Researcher: The target is a TF-B3 domain-containing protein from Crotalaria pallida: MLGHNCSIDQIVQMANETVFNLPVVDTLEIVNIANKQEYQVPAAFIQNYHNQLGVYWTIHCLDGSVFKFYYLESRGRSNWGRIMFGWKDFQASLRIADGQTVTFKYLGMSRFRVDLPAPVMEEEEEKN

The starting design is a 64-residue minibinder: EEIEMLYPDVEINNGDYTAILSVSEPDADGFVTVTMTFSNEPDEPSSRMTPETAADMKAAARAQ

Here is the predicted structure of the unmutated complex.
């Protein structure tokens, strides 16, 4: 049933999908870079969804946290845009490492879900 | 030079560059354009939005 090398990650993924219960339209991958505050969104994603992408993106996490990204289009390029604000709080809360790829499941209308589990149980383990 | 940091609305400093978040006058439909201008690159990301949304973005920029 469960028990393959990736089973724990699969269980967390399935629980996240169950909690949100929204169909996934597509995925977006962005690599976290230390000390980088704004991120270009891949042009192909923008090309596909530009009519749905507003200036506020909502990011739903497995633990129920919600983060907001602020998105601006790159001037002079019709398929380019940047996440300008919000990544710092998101990265810190999920303890995303330098060089770590974050996969966002796009839910339509500037709504996203994150597959990454929240950091778990470190403080409770210390209390044992 | 004293004018190297422009203050149209919100100034942002992150250690590597400075940036200015600015908001245009409303257009005929009542929308404004928010633009980010960087000290270290020519790209000026921008988006058209309501004045209410622009105010929320300025608040987020100040919280950086």
């Amino acid at each position: 049933m469960l028990g393959h090398n990736c089973s724990i990650d699969q269980i967390v993924q399935m629980a996240n999908e169950t909690v949100f219960n929204l169909p996934v339209v597509d995925t977006l991958e962005i690599v976290n870079i230390a000390n980088k505050q704004e991120y270009q969104v891949p042009a192909a994603f923008i090309q596909n969804y530009h009519n749905q992408l507003g200036v506020y993106w909502t990011i739903h996490c497995l633990d129920g946290s919600v983060f907001k990204f602020y998105y601006l289009e790159s001037r002079g390029r019709s398929n380019w845009g940047r996440i300008m604000f919000g990544w710092k709080d998101f990265q810190a809360s999920l303890r995303i490492a330098d060089g770590q790829t974050v996969t966002f499941k796009y839910l339509g209308m500037s709504r996203f879900r994150v597959d990454l589990p929240a950091p778990v149980m470190e403080e409770e383990e210390e209390k044992n | 030079e004293e004018i190297e940091m422009l203050y149209p609305d919100v100034e942002i400093n992150n250690g590597d560059y400075t940036a200015i978040l600015s908001v245009s006058e409303p257009d005929a439909d009542g929308f404004v354009t928010v633009t980010m201008t960087f000290s270290n690159e020519p790209d000026e990301p921008s988006s058209r939005m309501t004045p209410e949304t622009a105010a929320d973005m300025k608040a987020a920029a100040r919280a950086q």

How does it sit on the target?

Modeller: All structures and binding outcomes here are predictions from a modelled interface, not measurements. The binder's fourth strand meets a target strand, with S46 and S47 hydrogen bonding to the backbone of target E73. Its sheet and helix cover a largely hydrophobic patch formed by target Y70, L72, M84 and F85. Binder E41 forms a salt bridge with target R82, and the loop carrying N14 and Y17 lies against target Q37 and E38.

Researcher: True or false: M57I strengthens binding to the target.

Modeller: False; predicted binding gets weaker. From the binder's helix, M57 reaches target Y70, L72 and F85. With isoleucine there is no reliable pose to inspect, but a shorter side chain that branches near the backbone may fit this patch poorly.

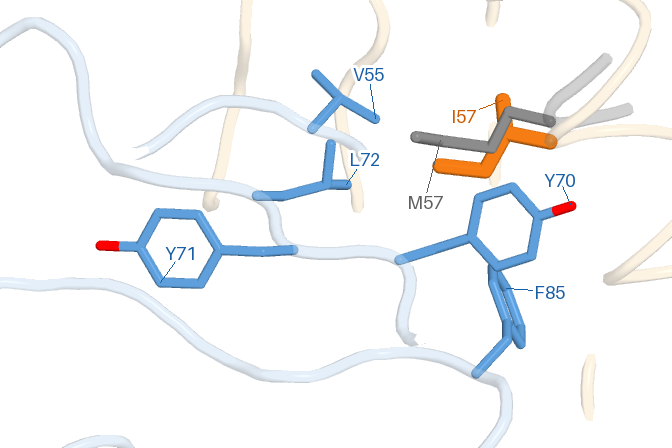
Binder substitution M57I near target Y70, L72 and F85, with the old side chain gray, the new one orange and target residues blue. Only one of the repeated predictions is pictured each time, with dashes for its possible hydrogen bonds; the text counts only contacts that most of the models share.

Researcher: Does Q64W make the binder bind the target better?

Modeller: No, predicted binding stays about the same. Q64, the binder's last residue, rests on target F85. Tryptophan keeps that contact and also reaches target Q37, but extra surface at a potentially mobile chain end may be worth little.

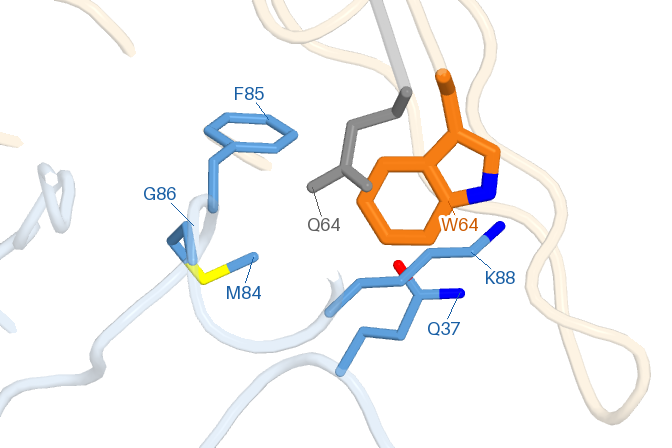
Binder substitution Q64W beside target Q37 and F85.

Researcher: Does T53E help or hurt?

Modeller: It is predicted to help. T53, in the binder's helix, only grazes target V55, whereas the longer glutamate lies against target V55 and Y56. Nearby, binder D56 gains a salt bridge to target K68. These gains apparently outweigh the contacts that binder L21 and F38 lose with target F85 and M84. T53E becomes the working design.

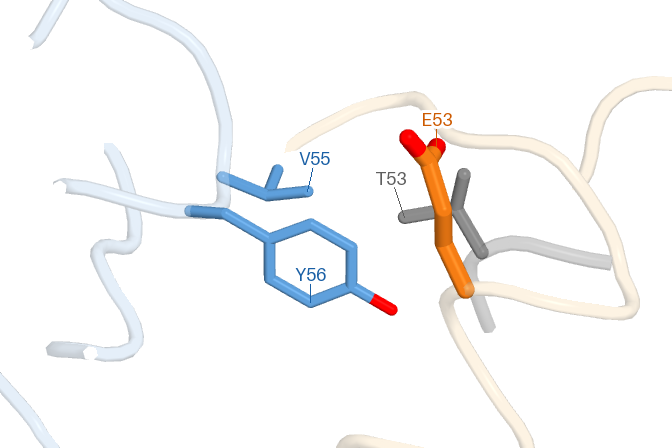
Binder substitution T53E beside target V55 and Y56.

Researcher: Would you classify binding with S47T as increased, decreased or unchanged?

Modeller: Decreased, in the prediction. On the binder's fourth strand, serine and threonine both touch target L72 and hydrogen bond to the backbone of target E73. Binder L21 and F38 even recover their lost packing. The contacts don't explain the decline, though the added methyl group may be awkward where the strands meet.

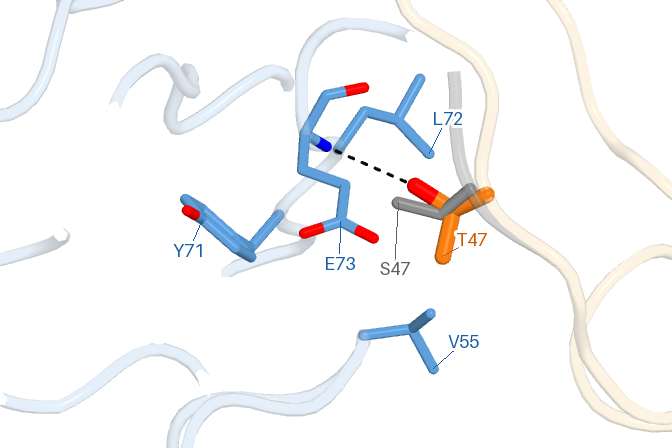
Binder substitution S47T beside target L72 and E73.

Researcher: Does A61R strengthen or weaken the complex?

Modeller: It weakens the modelled complex greatly. A61 sits on the binder's helix against target F85, while arginine finds no stable contact. Binder F38 also leaves target R82, and the salt bridge from binder D56 to target K68 disappears. A long, charged side chain probably cannot fit where alanine meets the aromatic ring.

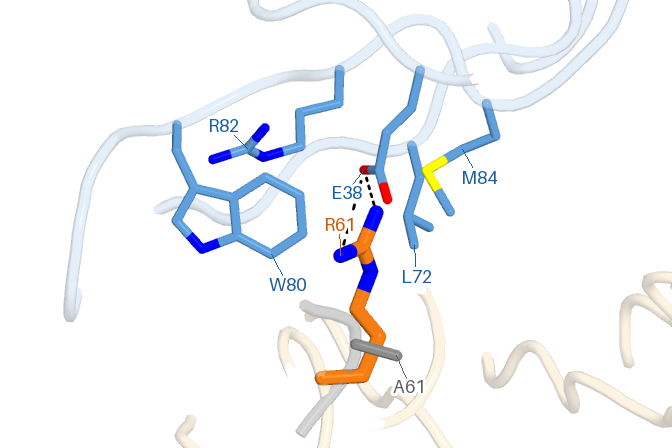
Binder substitution A61R, with the old binder laid onto the new pose, near target L72, R82 and M84.

Researcher: True or false: E52D strengthens binding.

Modeller: True, predicted binding improves. Either side chain at this helix position only brushes target Y56, so the effect is probably indirect. Binder N14 gains contact with target Q37, and L21 with target F85. However, binder Y17 loses its hydrogen bond to target E38, and binder D16 comes near that same negative charge. The contacts offer no clear cause. The working design is now T53E+E52D.

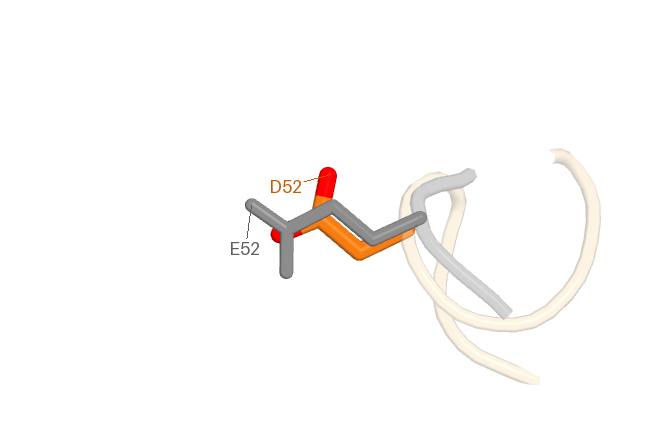
Binder substitution E52D, with no target residue close enough to be drawn.

Researcher: On this background, does S47T make the binder bind better?

Modeller: No, it is predicted to bind far worse. Threonine keeps the hydrogen bond to target E73 but touches target V55 instead of L72. Binder N14 loses contact with target Q37, and binder E53 loses a backbone hydrogen bond to target Y56. Taken with the earlier result, this suggests that preserving the hydroxyl is not enough, and that shape matters too.

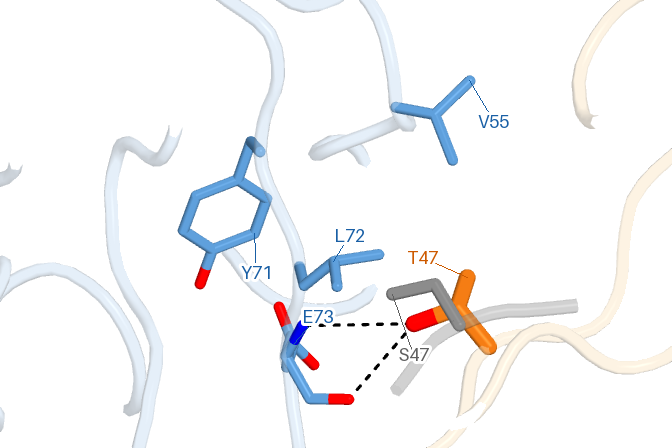
Binder substitution S47T near target V55, L72 and E73.

Researcher: Does M57F help or hurt?

Modeller: It helps, according to the prediction. Like methionine, phenylalanine contacts target Y70 and L72, but it trades target F85 for V55 and Y56. Binder Y17 gains contact with target M84, while binder E53 gives up its packing on target V55 and its hydrogen bond to target Y56. A broad ring plausibly fills this hydrophobic, tyrosine-lined surface better than methionine, with reach that isoleucine lacks. The working design becomes T53E+E52D+M57F.

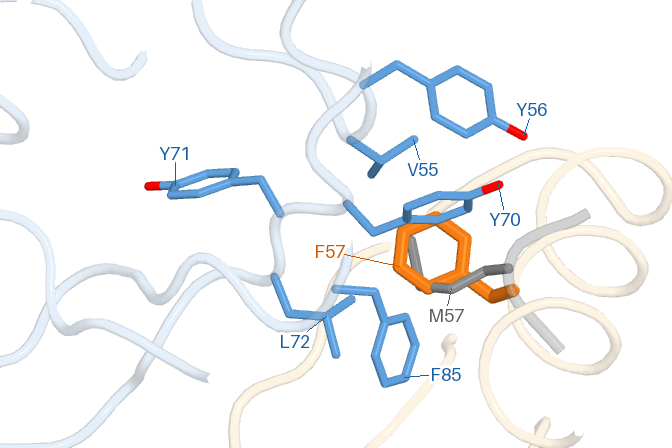
Binder substitution M57F among target V55, Y56, Y70, L72 and F85.

Researcher: With Q64M, is binding increased, decreased or unchanged?

Modeller: Predicted binding is decreased. Methionine keeps the terminal contact with target F85 and adds Q37. Despite some new contacts elsewhere, binder N14 lets go of target Q37, including a backbone hydrogen bond, and binder D16 leaves target K36. Tryptophan reached Q37 without penalty on the starting design, so the loosened loop is a likelier cause than that contact alone.

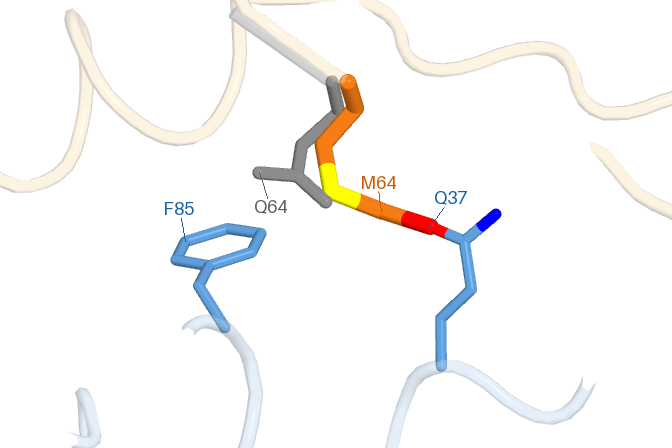
Binder substitution Q64M beside target Q37 and F85.

Researcher: Does S47A strengthen or weaken the complex?

Modeller: It is expected to weaken it. Without serine's hydroxyl, the hydrogen bond to the backbone of target E73 is gone, and alanine only skims target V55 and L72. Binder N14 and D16 also lose their hydrogen bonds to target Q37. Since threonine fares poorly too, this position seems to need a hydroxyl without extra bulk.

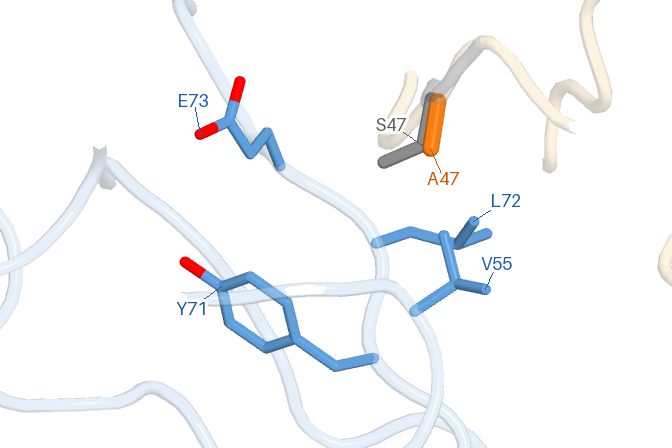
Binder substitution S47A near target V55, L72 and E73.

Researcher: True or false: Y17M strengthens binding.

Modeller: False; computed binding gets weaker. The tyrosine in this binder loop lies against target E38 and M84, whereas methionine scarcely reaches E38. Neighbouring N14 and D16 lose their hydrogen bonds to target Q37. The rigid ring may brace the loop in a way that a flexible side chain cannot.

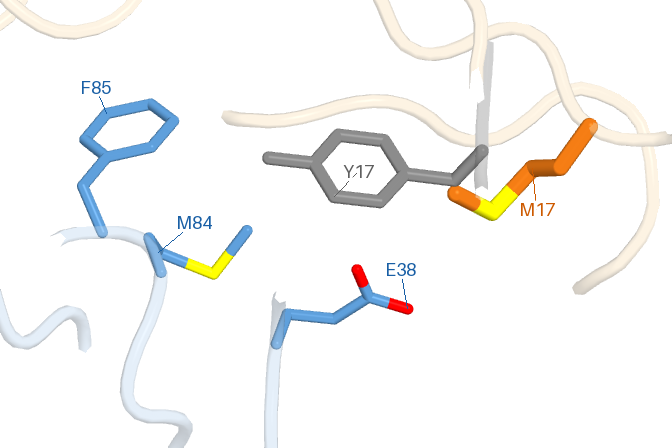
Binder substitution Y17M near target E38 and M84.

Researcher: Does Y17E make it bind better?

Modeller: No, the prediction is that it binds worse. Glutamate keeps neither of tyrosine's contacts and makes no lasting ones of its own. Binder N14 and D16 come away from target Q37 and K36, respectively. Repulsion from target E38 may contribute, but neutral methionine also does worse, so the missing ring is the likelier shared cause.

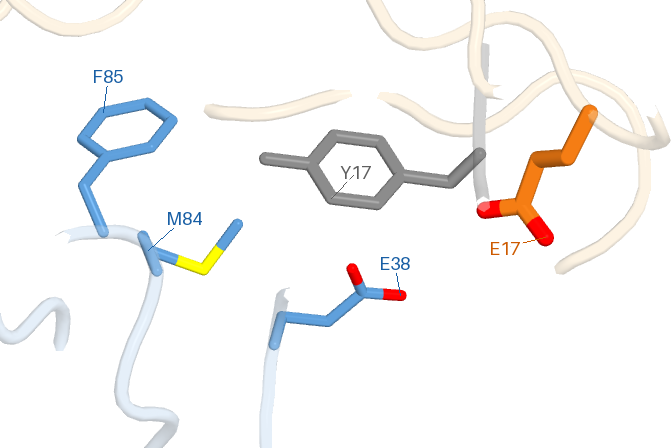
Binder substitution Y17E near target E38 and M84.

Researcher: Does D16S help or hurt?

Modeller: Neither, as predicted binding hardly moves. In the binder's loop, D16 touches target K36 and Q37 and hydrogen bonds to the Q37 backbone, but sits near negatively charged target E38. Serine keeps that bond, adds one to the backbone of target N35 and removes the like-charge pairing, while losing K36. These changes may roughly cancel, and the working design keeps D16.

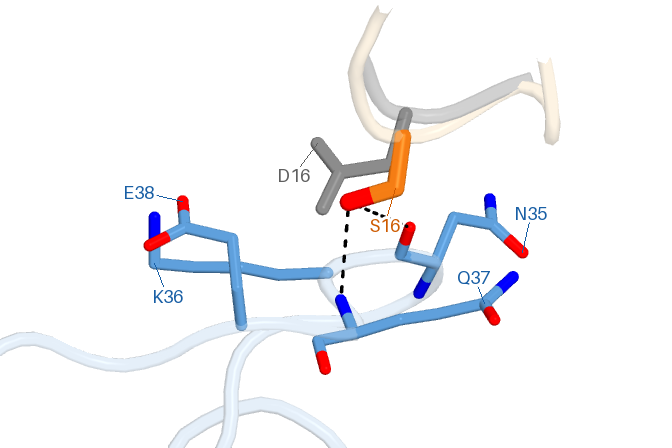
Binder substitution D16S beside target N35, K36, Q37 and E38.

Researcher: How would you classify binding with A60T: increased, decreased or unchanged?

Modeller: Essentially unchanged in the model. Both residues at this helix position rest on target Y70 and F85, and threonine adds a hydrogen bond to Y70. That bond may only offset the cost of shedding water or of placing threonine in a helix. A60 stays.

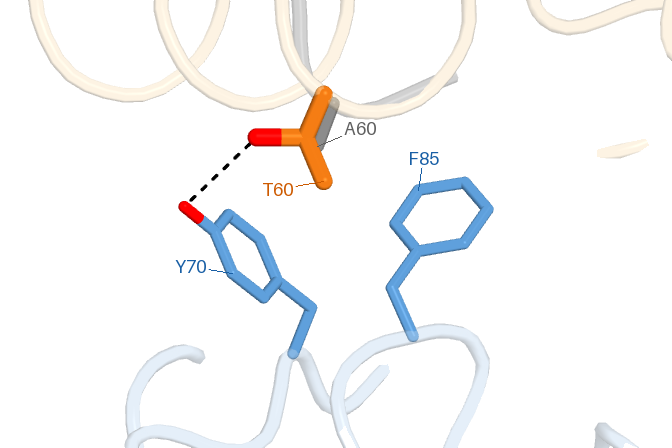
Binder substitution A60T beside target Y70 and F85.

Researcher: Does N14L strengthen or weaken the complex?

Modeller: It weakens the predicted complex. Binder N14 lies against target Q37 and makes a backbone hydrogen bond with it, whereas leucine moves onto target E38. Binder D16 loses its contact with target K36 and its bond to Q37, although Y17 regains its bond to target E38. Asparagine may support a loop shape that leucine disfavors.

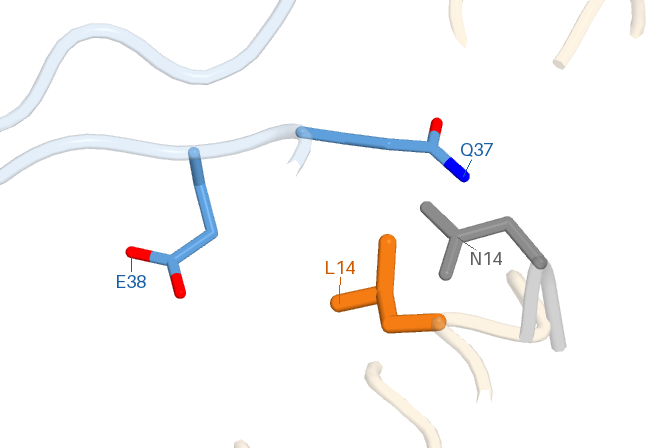
Binder substitution N14L beside target Q37 and E38.

Researcher: True or false: D16L strengthens binding.

Modeller: False; predicted binding gets much weaker. Leucine's side chain cannot replace aspartate's hydrogen bond to the backbone of target Q37, and it merely grazes target N35. Binder N14 loses its own bond to Q37, and Y17 leaves target M84. Since serine is tolerated, a small hydrogen-bonding group seems to matter more than the charge.

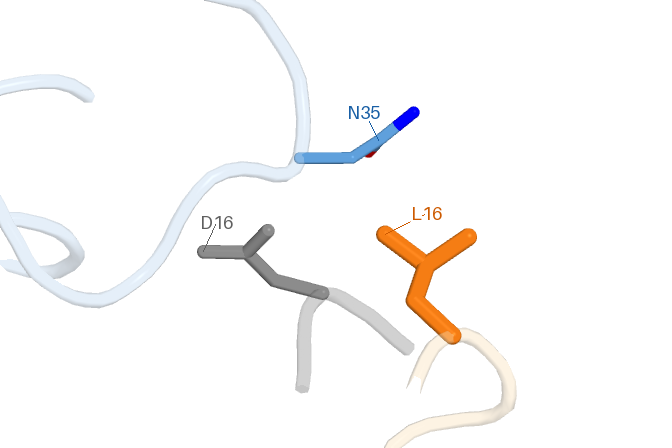
Binder substitution D16L, with the old binder laid onto the new pose, near target N35.

Researcher: Which design comes out best overall?

Modeller: T53E+E52D+M57F, with a confidently modelled interface and far better predicted binding than the start. Its sequence is: EEIEMLYPDVEINNGDYTAILSVSEPDADGFVTVTMTFSNEPDEPSSRMTPDEAADFKAAARAQ

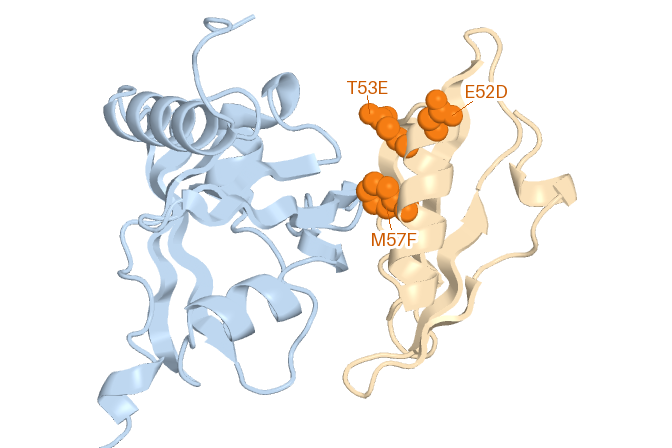
The whole final complex, with the target pale blue, the binder pale orange and the side chains that differ from the start as orange spheres.

Researcher: What does this target want from a binder?

Modeller: The predictions favor a helix fitted closely to the target's hydrophobic patch. That means an aromatic ring at binder position 57 against target V55, Y56, Y70 and L72, and small residues at binder 60 and 61 against target F85. Glutamate at binder 53 reaches target Y56, and binder D56 pairs with target K68. Aspartate is preferred to glutamate at binder 52, for unclear reasons.

At the strand edge, they favor serine at binder 47, beside the backbone pairing of S46 with target E73. In the loop facing target K36 to E38, they favor asparagine at 14, aspartate or serine at 16, and tyrosine at 17. The binder's hydrophobic sheet residues cover target L72, M84 and F85, and its E41 and D43 pair with target R82, though none of these is tested by substitution.

The binder substitutions to avoid, on these predictions, are isoleucine at 57, arginine at 61, threonine or alanine at 47, leucine at 14 or 16, and methionine or glutamate at 17. Larger hydrophobic residues at 64 bring no predicted gain, and methionine there does worse.